# Shaping a nanobody against a molybdopterin synthase sulfur carrier

Our target is the molybdopterin synthase sulfur carrier subunit from an unclassified Flavihumibacter: MNEQELQIQVFGQLTEVIGKTNINLPYTGTTGQFKTALLQAYPALANNRFVIAVDKQVLQEDGVILPGAKIALLPPFSGG

Our starting nanobody is: QVQLQESGGGLVQAGGSLRLSCAASGRTSSIYPAGWFRKAPGKEREFVAAIRFREGSIYYADSVKGRFAFSRDNAKNTVYLQMNSLKPEDTAVYYCVATGIDLGEVGITVYYSYWGQGTQVTVSS

Predicted starting complex, target first:
Amino acid sequence: MNEQELQIQVFGQLTEVIGKTNINLPYTGTTGQFKTALLQAYPALANNRFVIAVDKQVLQEDGVILPGAKIALLPPFSGG
Amino acid sequence: QVQLQESGGGLVQAGGSLRLSCAASGRTSSIYPAGWFRKAPGKEREFVAAIRFREGSIYYADSVKGRFAFSRDNAKNTVYLQMNSLKPEDTAVYYCVATGIDLGEVGITVYYSYWGQGTQVTVSS
């Protein structure tokens, strides 16, 4: 059982960068730890701009991600 | 402008118990205490326990399952962490976190998190 995993949905052009529409990462708790783990697993994202949404709300600043949160990676509005 | 005040930390021998409290004050509409993290010397902050408010589901780190119990008192806007069967490895500064949703400057719904100042828990062998 993977109780401590984050489920992440990928949207738009980011699906081509990642090669998947859904990904999982181990739960680490903070947004900083999440971003680090994300870029370690998918280094191609470092060359792309993206927005993180937590439970359908845009992540504004560093903080926490609670277990069971639904995460989305979205392209930015103005391209990038 | 949410302020979180942890209390209940201290020194306890291995096998003992402590109860942490975290009360939120300030602008708390839609922002409320939701969980606990801890930081030991030389380690990054790690998740301990939290509740997803809407569902009421309580989550624990594997290292504390069965020993720690999370609870909340909505009337007091306070969360608690009952820590039983404490081990030296539980020694850390324990932080309360609050999460919520607020309108940003342009009316967009935004996810926010706030940290408390921390309370020291020291478990001697």
């Amino acid at each position: 059982m993977n109780e401590q995993e984050l489920q992440i949905q990928v949207f738009g052009q980011l699906t081509e960068v990642i090669g998947k529409t859904n990904i999982n990462l181990p739960y680490t708790g903070t947004t900083g730890q999440f971003k680090t783990a994300l870029l370690q697993a998918y280094p191609a994202l470092a060359n792309n701009r993206f927005v993180i949404a937590v439970d359908k709300q845009v992540l504004q600043e560093d903080g926490v991600i609670l277990p069971g949160a639904k995460i989305a990676l979205l392209p930015p509005f103005s391209g990038g | 402008q949410v302020q979180l005040q942890e209390s209940g930390g201290g020194l306890v021998q291995a096998g003992g118990s402590l109860r942490l409290s975290c009360a939120a004050s300030g602008r708390t509409s839609s922002i409320y205490p939701a969980g606990w993290f801890r930081k030991a010397p030389g380690k990054e902050r790690e998740f301990v326990a939290a509740i997803r408010f809407r569902e009421g589901s309580i989550y624990y780190a594997d290292s504390v399952k069965g020993r720690f119990a999370f609870s909340r008192d909505n009337a007091k806007n306070t969360v608690y962490l009952q820590m039983n069967s404490l081990k030296p490895e539980d020694t850390a500064v324990y932080y309360c976190v609050a999460t919520g949703i607020d309108l940003g400057e342009v009316g967009i719904t935004v996810y926010y998190s706030y940290w408390g100042q921390g309370t020291q828990v020291t478990v001697s062998s």

The site is mostly loop, centred on the target's stretch from Val54 to Ala69. The nanobody's CDR3 lies along target Gln57 to Val64, with binder Tyr111 making a backbone-to-backbone hydrogen bond to target Val58. CDR2 faces target Asp55, Pro67 and Gly68, while the framework reaches target Tyr27, Gly29 and Gln33.

Every structure and binding outcome we discuss is computed rather than measured. Numbering runs sequentially along each chain, without an antibody scheme. We compare each mutant with the working design, the best so far.

## Glu55Asp + Gly100Ala + Thr109Glu

Predicted affinity is lower, and the mutant cannot be placed reliably on the target. Of these binder residues, only Thr109 has a steady contact beforehand, against target Gln57. Glutamate may fit poorly there, but the other changes could equally disturb their loops. We keep the starting design.

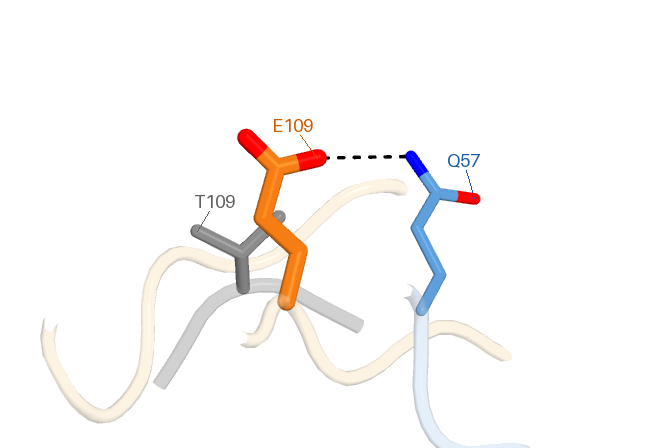
Thr109Glu beside target Gln57, with the old side chain gray, the new one orange and target residues blue. In every panel, a dashed line is a polar contact in that particular model; the discussion ignores those that don't recur across predictions.

## Arg52Tyr + Val110Ser + Ser113Thr

This mutant has higher predicted affinity. Binder Arg52 gives up its salt bridge to target Asp55, but the tyrosine hydrogen-bonds to that aspartate and rests against Gly68 and Ala69, while binder Arg54 takes over the salt bridge.

In CDR3, Ser110 adds a hydrogen bond to target Gln60. Thr113 keeps the bond to target Val64's backbone and now packs against that valine, plausibly through its extra methyl group. We cannot divide the credit, and all three changes enter the working design.

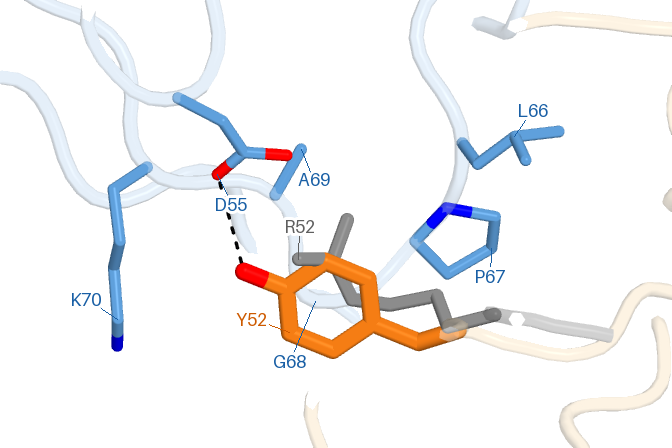
Arg52Tyr beside target Asp55 and Leu66 through Lys70.

## Tyr52Arg + Leu103Val + Thr113Ser

Here predicted affinity is much lower, with no trustworthy binding arrangement. Two changes undo substitutions we just adopted, removing the ring beside target Gly68 and the methyl group near target Val64. Binder Leu103 has no steady contact to lose. The reversions are plausible causes, though neither is tested alone.

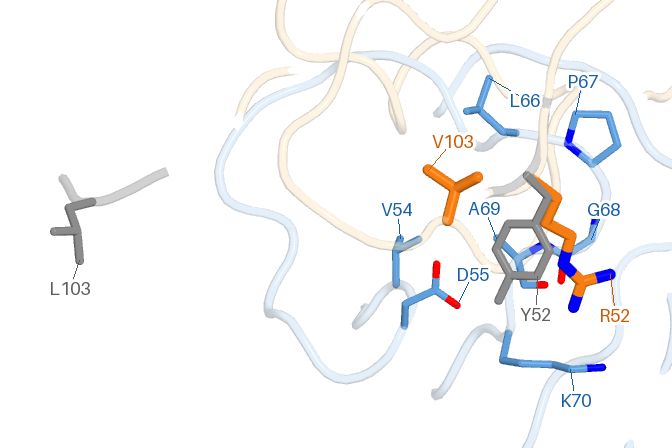
Tyr52Arg and Leu103Val laid onto the earlier design's pose, with target Val54, Asp55 and Leu66 through Lys70.

## Ala50Tyr + Arg54Tyr + Ile101Thr

Again, predicted affinity is far lower and the pose is uncertain. Binder Ala50 just grazes target Leu66 and Pro67, so a tyrosine may be too bulky there. Replacing Arg54 removes the charge paired with target Asp55, and Thr101 offers target Gln57 less packing surface than isoleucine. Any of these could matter.

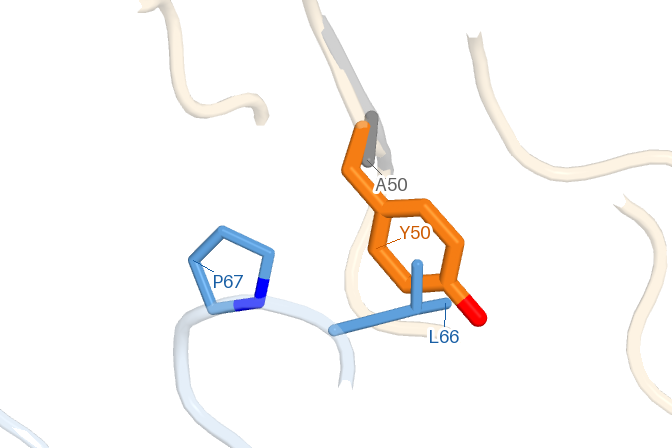
Ala50Tyr laid onto the earlier design's pose, near target Leu66 and Pro67.

## Tyr52Leu + Ile101Val

These changes give much lower predicted affinity and no dependable model of the complex. Leucine cannot reproduce the tyrosine's hydrogen bond to target Asp55 or its flat face, and valine shortens the side chain touching target Gln57. Either could weaken the fit, so the working design stands.

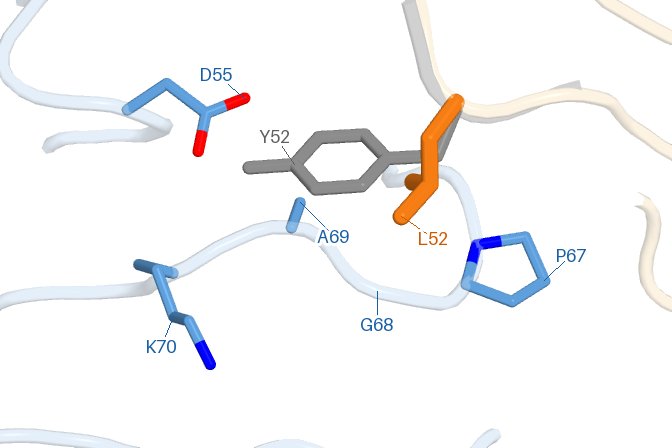
Tyr52Leu laid onto the earlier design's pose, near target Asp55 and Pro67 through Lys70.

## Pro33Ala + Tyr112Ile

Predicted affinity is much higher, although the changed residues hardly meet the target. Ala33, in CDR1, only brushes target Leu66, and Ile112 loses the tyrosine's faint contact with target Gln60.

So look at the neighbours. Binder Tyr32 now packs against target Asp55 and hydrogen-bonds to it. Binder Tyr52 leaves that aspartate for target Leu66 and the backbone of Pro67, and binder Ala50 also settles against Leu66. Removing proline may free CDR1 to rearrange, but we cannot separate that from the change at 112. We carry both forward.

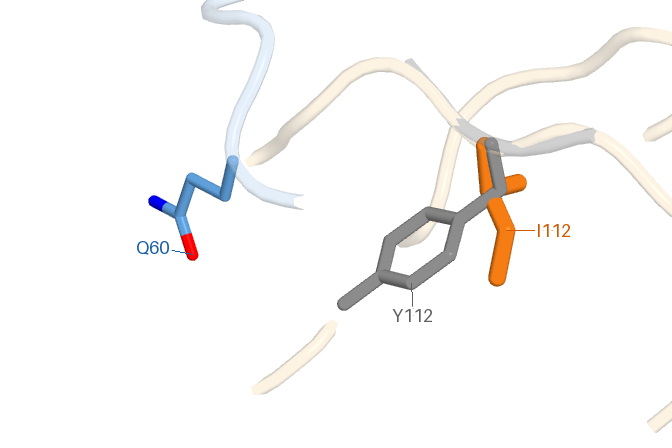
Tyr112Ile near target Gln60.

## Tyr32Ser + Tyr52Leu + Tyr111Asn

For this mutant, predicted affinity is far lower. Ser32 loses hold of target Asp55. Leu52 still touches target Leu66 but cannot bond to the Pro67 backbone. Asn111 keeps the backbone pairing with target Val58 and extends it to Gln60, yet loses both packing and hydrogen bonding at Val64. Tyrosine supplies a broad ring and a hydroxyl together, and these replacements apparently cannot cover both jobs.

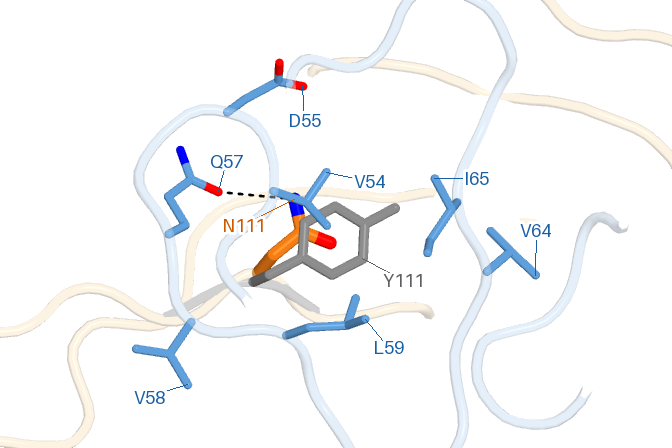
Tyr111Asn among target Val54, Asp55, Gln57 through Leu59, Val64 and Ile65.

## Ser110Trp + Ile112Tyr

The pair has lower predicted affinity. Trp110 reaches target Val58 as well as Gln60, while Tyr112 merely skims target Glu61. Meanwhile framework contacts disappear, including the bond from binder Arg45's backbone to target Gln33. The added bulk may shift the whole nanobody, though we cannot say which change is responsible.

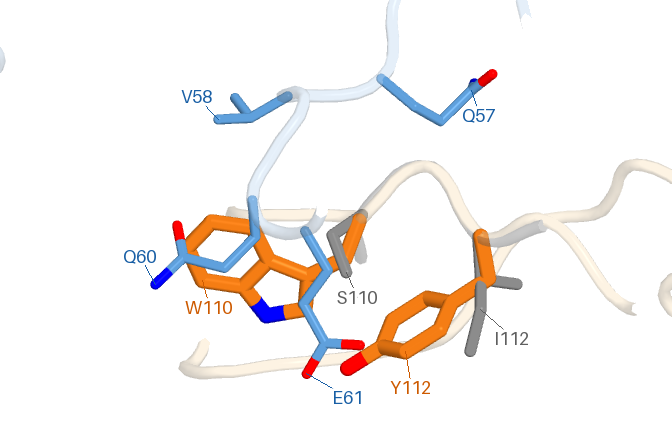
Ser110Trp and Ile112Tyr beside target Gln57, Val58, Gln60 and Glu61.

## Ile101Leu + Tyr111Arg

We see much lower predicted affinity. Leu101 still lies against target Gln57. Arg111 retains the hydrogen bond to target Val64's backbone, but loses packing on Leu59 and Val64, along with the backbone pairing to Val58. A flexible, charged side chain probably suits this largely nonpolar patch less well than a ring does.

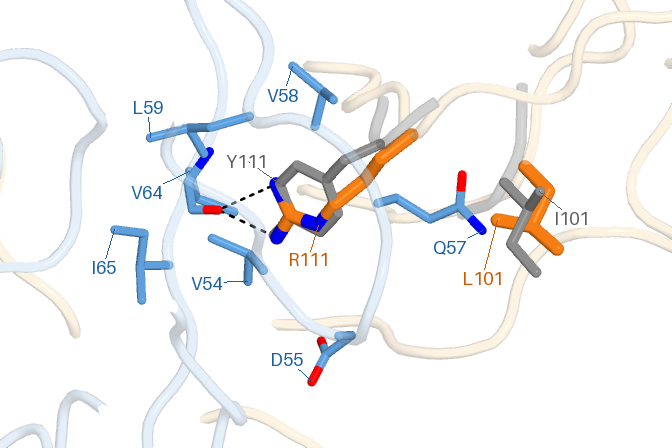
Tyr111Arg and Ile101Leu with target Val54, Asp55, Gln57 through Leu59, Val64 and Ile65.

## Tyr52Phe + Ser110Thr

Predicted affinity is lower with these conservative changes. Phe52 packs on target Leu66 and Gly68, but without a hydroxyl it loses the bond to the Pro67 backbone. Thr110 adds contact with target Val58. The missing bond is a reasonable explanation, although the threonine may contribute.

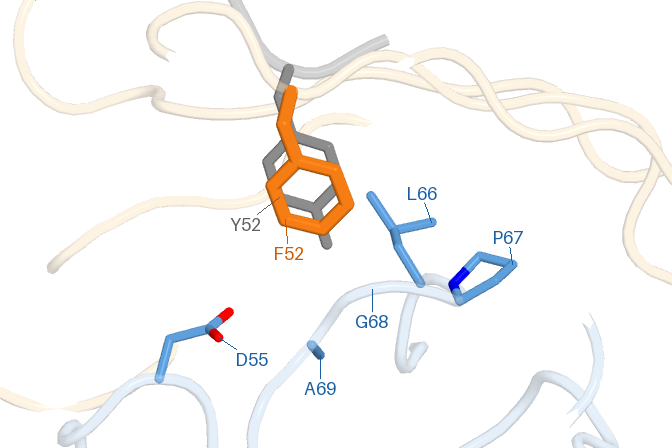
Tyr52Phe beside target Asp55 and Leu66 through Ala69.

## Tyr59Leu + Ser110Arg

This combination gives far lower predicted affinity. In CDR2, Tyr59 spans target Pro67 and Gly68, whereas leucine reaches only the proline. Arg110 gains a hydrogen bond to target Gln60, but binder Thr113 stops packing on target Val64, and binder Arg45 loses its bond to target Gln33. The new bond evidently does not make up for the losses.

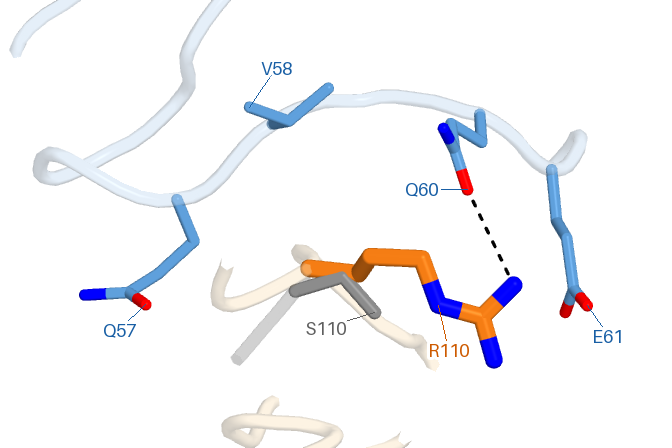
Ser110Arg beside target Gln57, Val58, Gln60 and Glu61.

## Tyr59Arg + Thr109Ile

The mutant's predicted affinity is lower. Like leucine, Arg59 keeps target Pro67 and misses Gly68, suggesting that a flat ring better covers this turn. Ile109 cannot make the hydrogen bond that threonine now forms with target Gln57, and only grazes the surface. Binder Tyr52 also loses its bond to the target backbone.

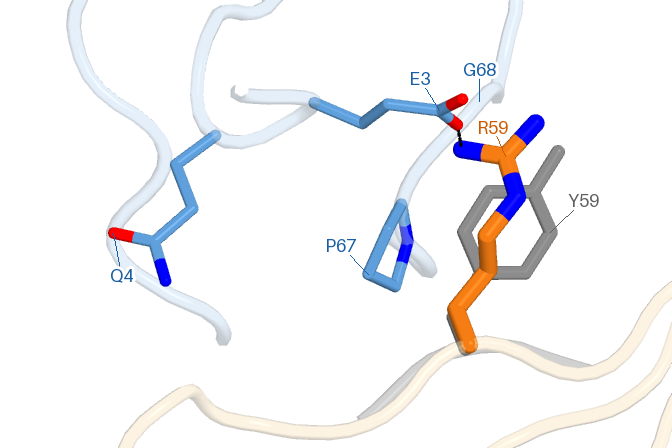
Tyr59Arg near target Glu3, Gln4, Pro67 and Gly68.

## Thr99Val + Leu103Val

These CDR3 changes bring higher predicted affinity. Val99 packs on target Leu66 just as threonine does, and position 103 still has no steady contact, so the contacts alone do not explain the gain. Swapping a hydroxyl for a methyl group beside a leucine plausibly improves the hydrophobic match, though an effect of Val103 on the loop remains possible. Both join the working design.

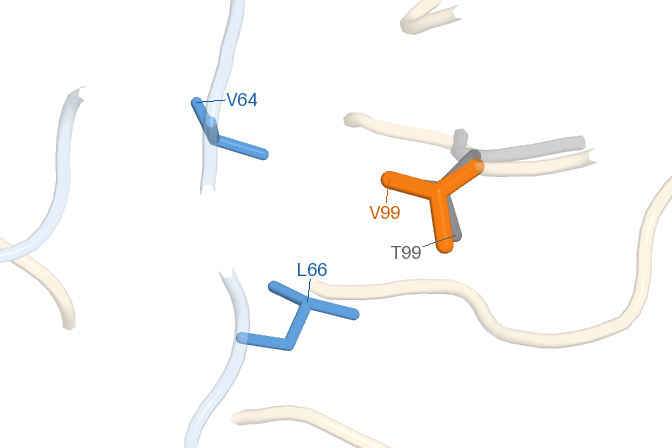
Thr99Val beside target Val64 and Leu66.

## Ala34Met + Tyr52Arg + Ser110Trp

Predicted affinity is essentially unchanged. Met34, like alanine, only brushes target Leu66, and Trp110 again reaches target Val58. Arg52 forms a salt bridge with target Asp55 and hydrogen-bonds to the backbone of Leu66 and Pro67.

Notice that Arg52 and Trp110 each appeared in mutants with lower predicted affinity, so their effects may depend on the surrounding sequence. With no gain, we retain the working design.

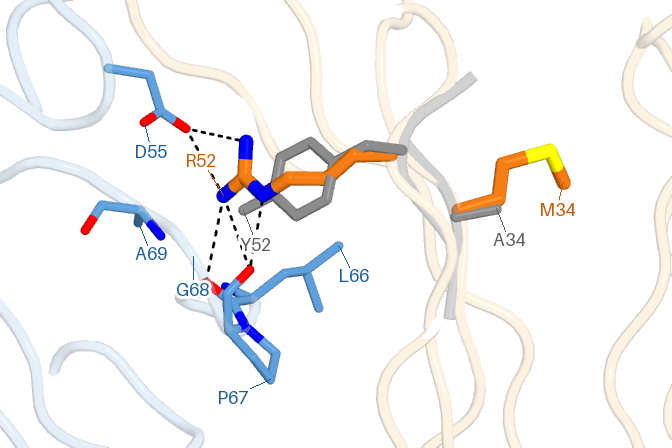
Tyr52Arg and Ala34Met near target Asp55 and Leu66 through Ala69.

## Tyr32Gln + Tyr59Pro

Replacing these tyrosines leaves predicted affinity lower. Gln32, although able to hydrogen-bond, makes no steady contact with target Asp55, much like the earlier serine. Pro59 touches target Pro67 but misses Gly68, and may also strain the binder's backbone. Both losses fit a preference for rings here.

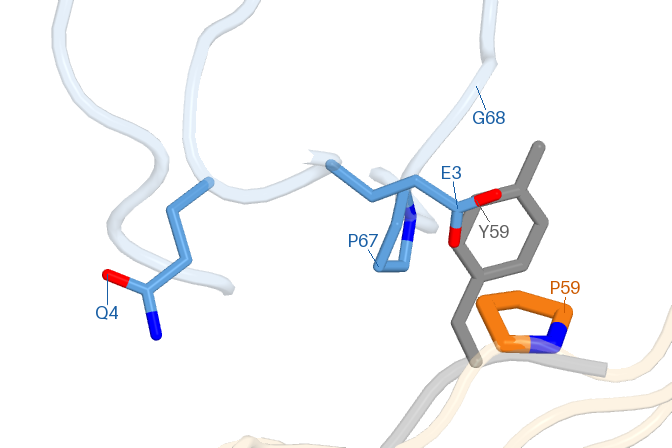
Tyr59Pro near target Glu3, Gln4, Pro67 and Gly68.

## Ala33Gly + Ala50Gly

Predicted affinity stays about the same. Gly33 still skims target Leu66, while Gly50 loses its packing there. Binder Tyr52 gains a bond to Leu66's backbone and contact with target Gly68, which may compensate. We keep the alanines.

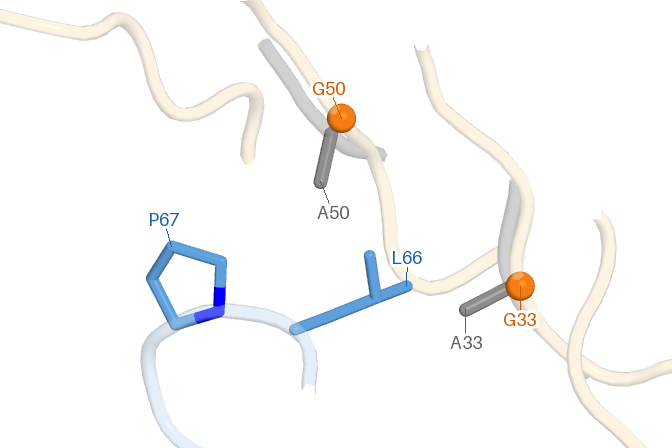
Ala50Gly and Ala33Gly beside target Leu66 and Pro67.

## The final design

The best design overall carries Pro33Ala + Arg52Tyr + Thr99Val + Leu103Val + Val110Ser + Tyr112Ile + Ser113Thr. Its interface is confidently modelled, and its predicted affinity is much higher than that of the starting nanobody.

Its sequence is: QVQLQESGGGLVQAGGSLRLSCAASGRTSSIYAAGWFRKAPGKEREFVAAIYFREGSIYYADSVKGRFAFSRDNAKNTVYLQMNSLKPEDTAVYYCVAVGIDVGEVGITSYITYWGQGTQVTVSS

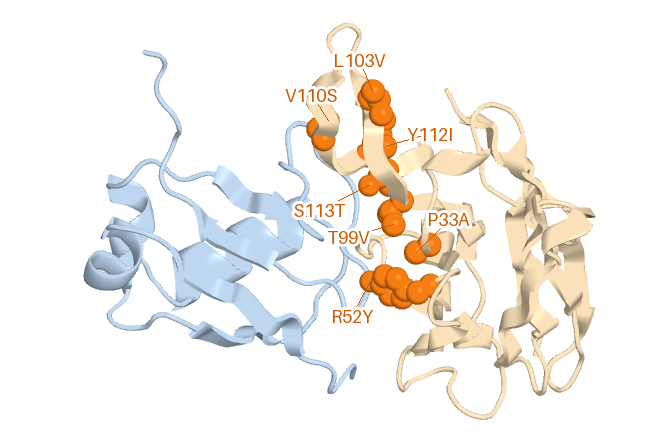
The whole final complex, with the target pale blue, the binder pale orange and side chains that differ from the start as orange spheres.

## What this target wants

Because the changes come in groups, our preferences at single positions are inferences. The predictions favor tyrosine at binder 111, covering target Val54, Leu59 and Val64 while its backbone pairs with Val58. They also favor tyrosine at 32 for target Asp55, and at 59 for target Pro67 and Gly68. Position 52 appears to need a side chain that both packs and donates hydrogen bonds: tyrosine, or arginine in some settings.

Around target Leu66, the predictions favor small residues at binder 33 and 50 and valine at 99. Along CDR3, they favor Ile101 and Thr109 against target Gln57, Ser110 against Gln60, and Thr113 against Val64. Framework Phe37, Phe47 and Trp115 supply further packing, and Glu44 and Arg45 hold target Gln33.

The predictions argue against replacing the tyrosines at 32, 59 and 111, putting leucine or phenylalanine at 52, crowding position 50, or restoring proline at 33. Extra bulk at 110 adds contacts, but no mutant carrying it shows higher predicted affinity.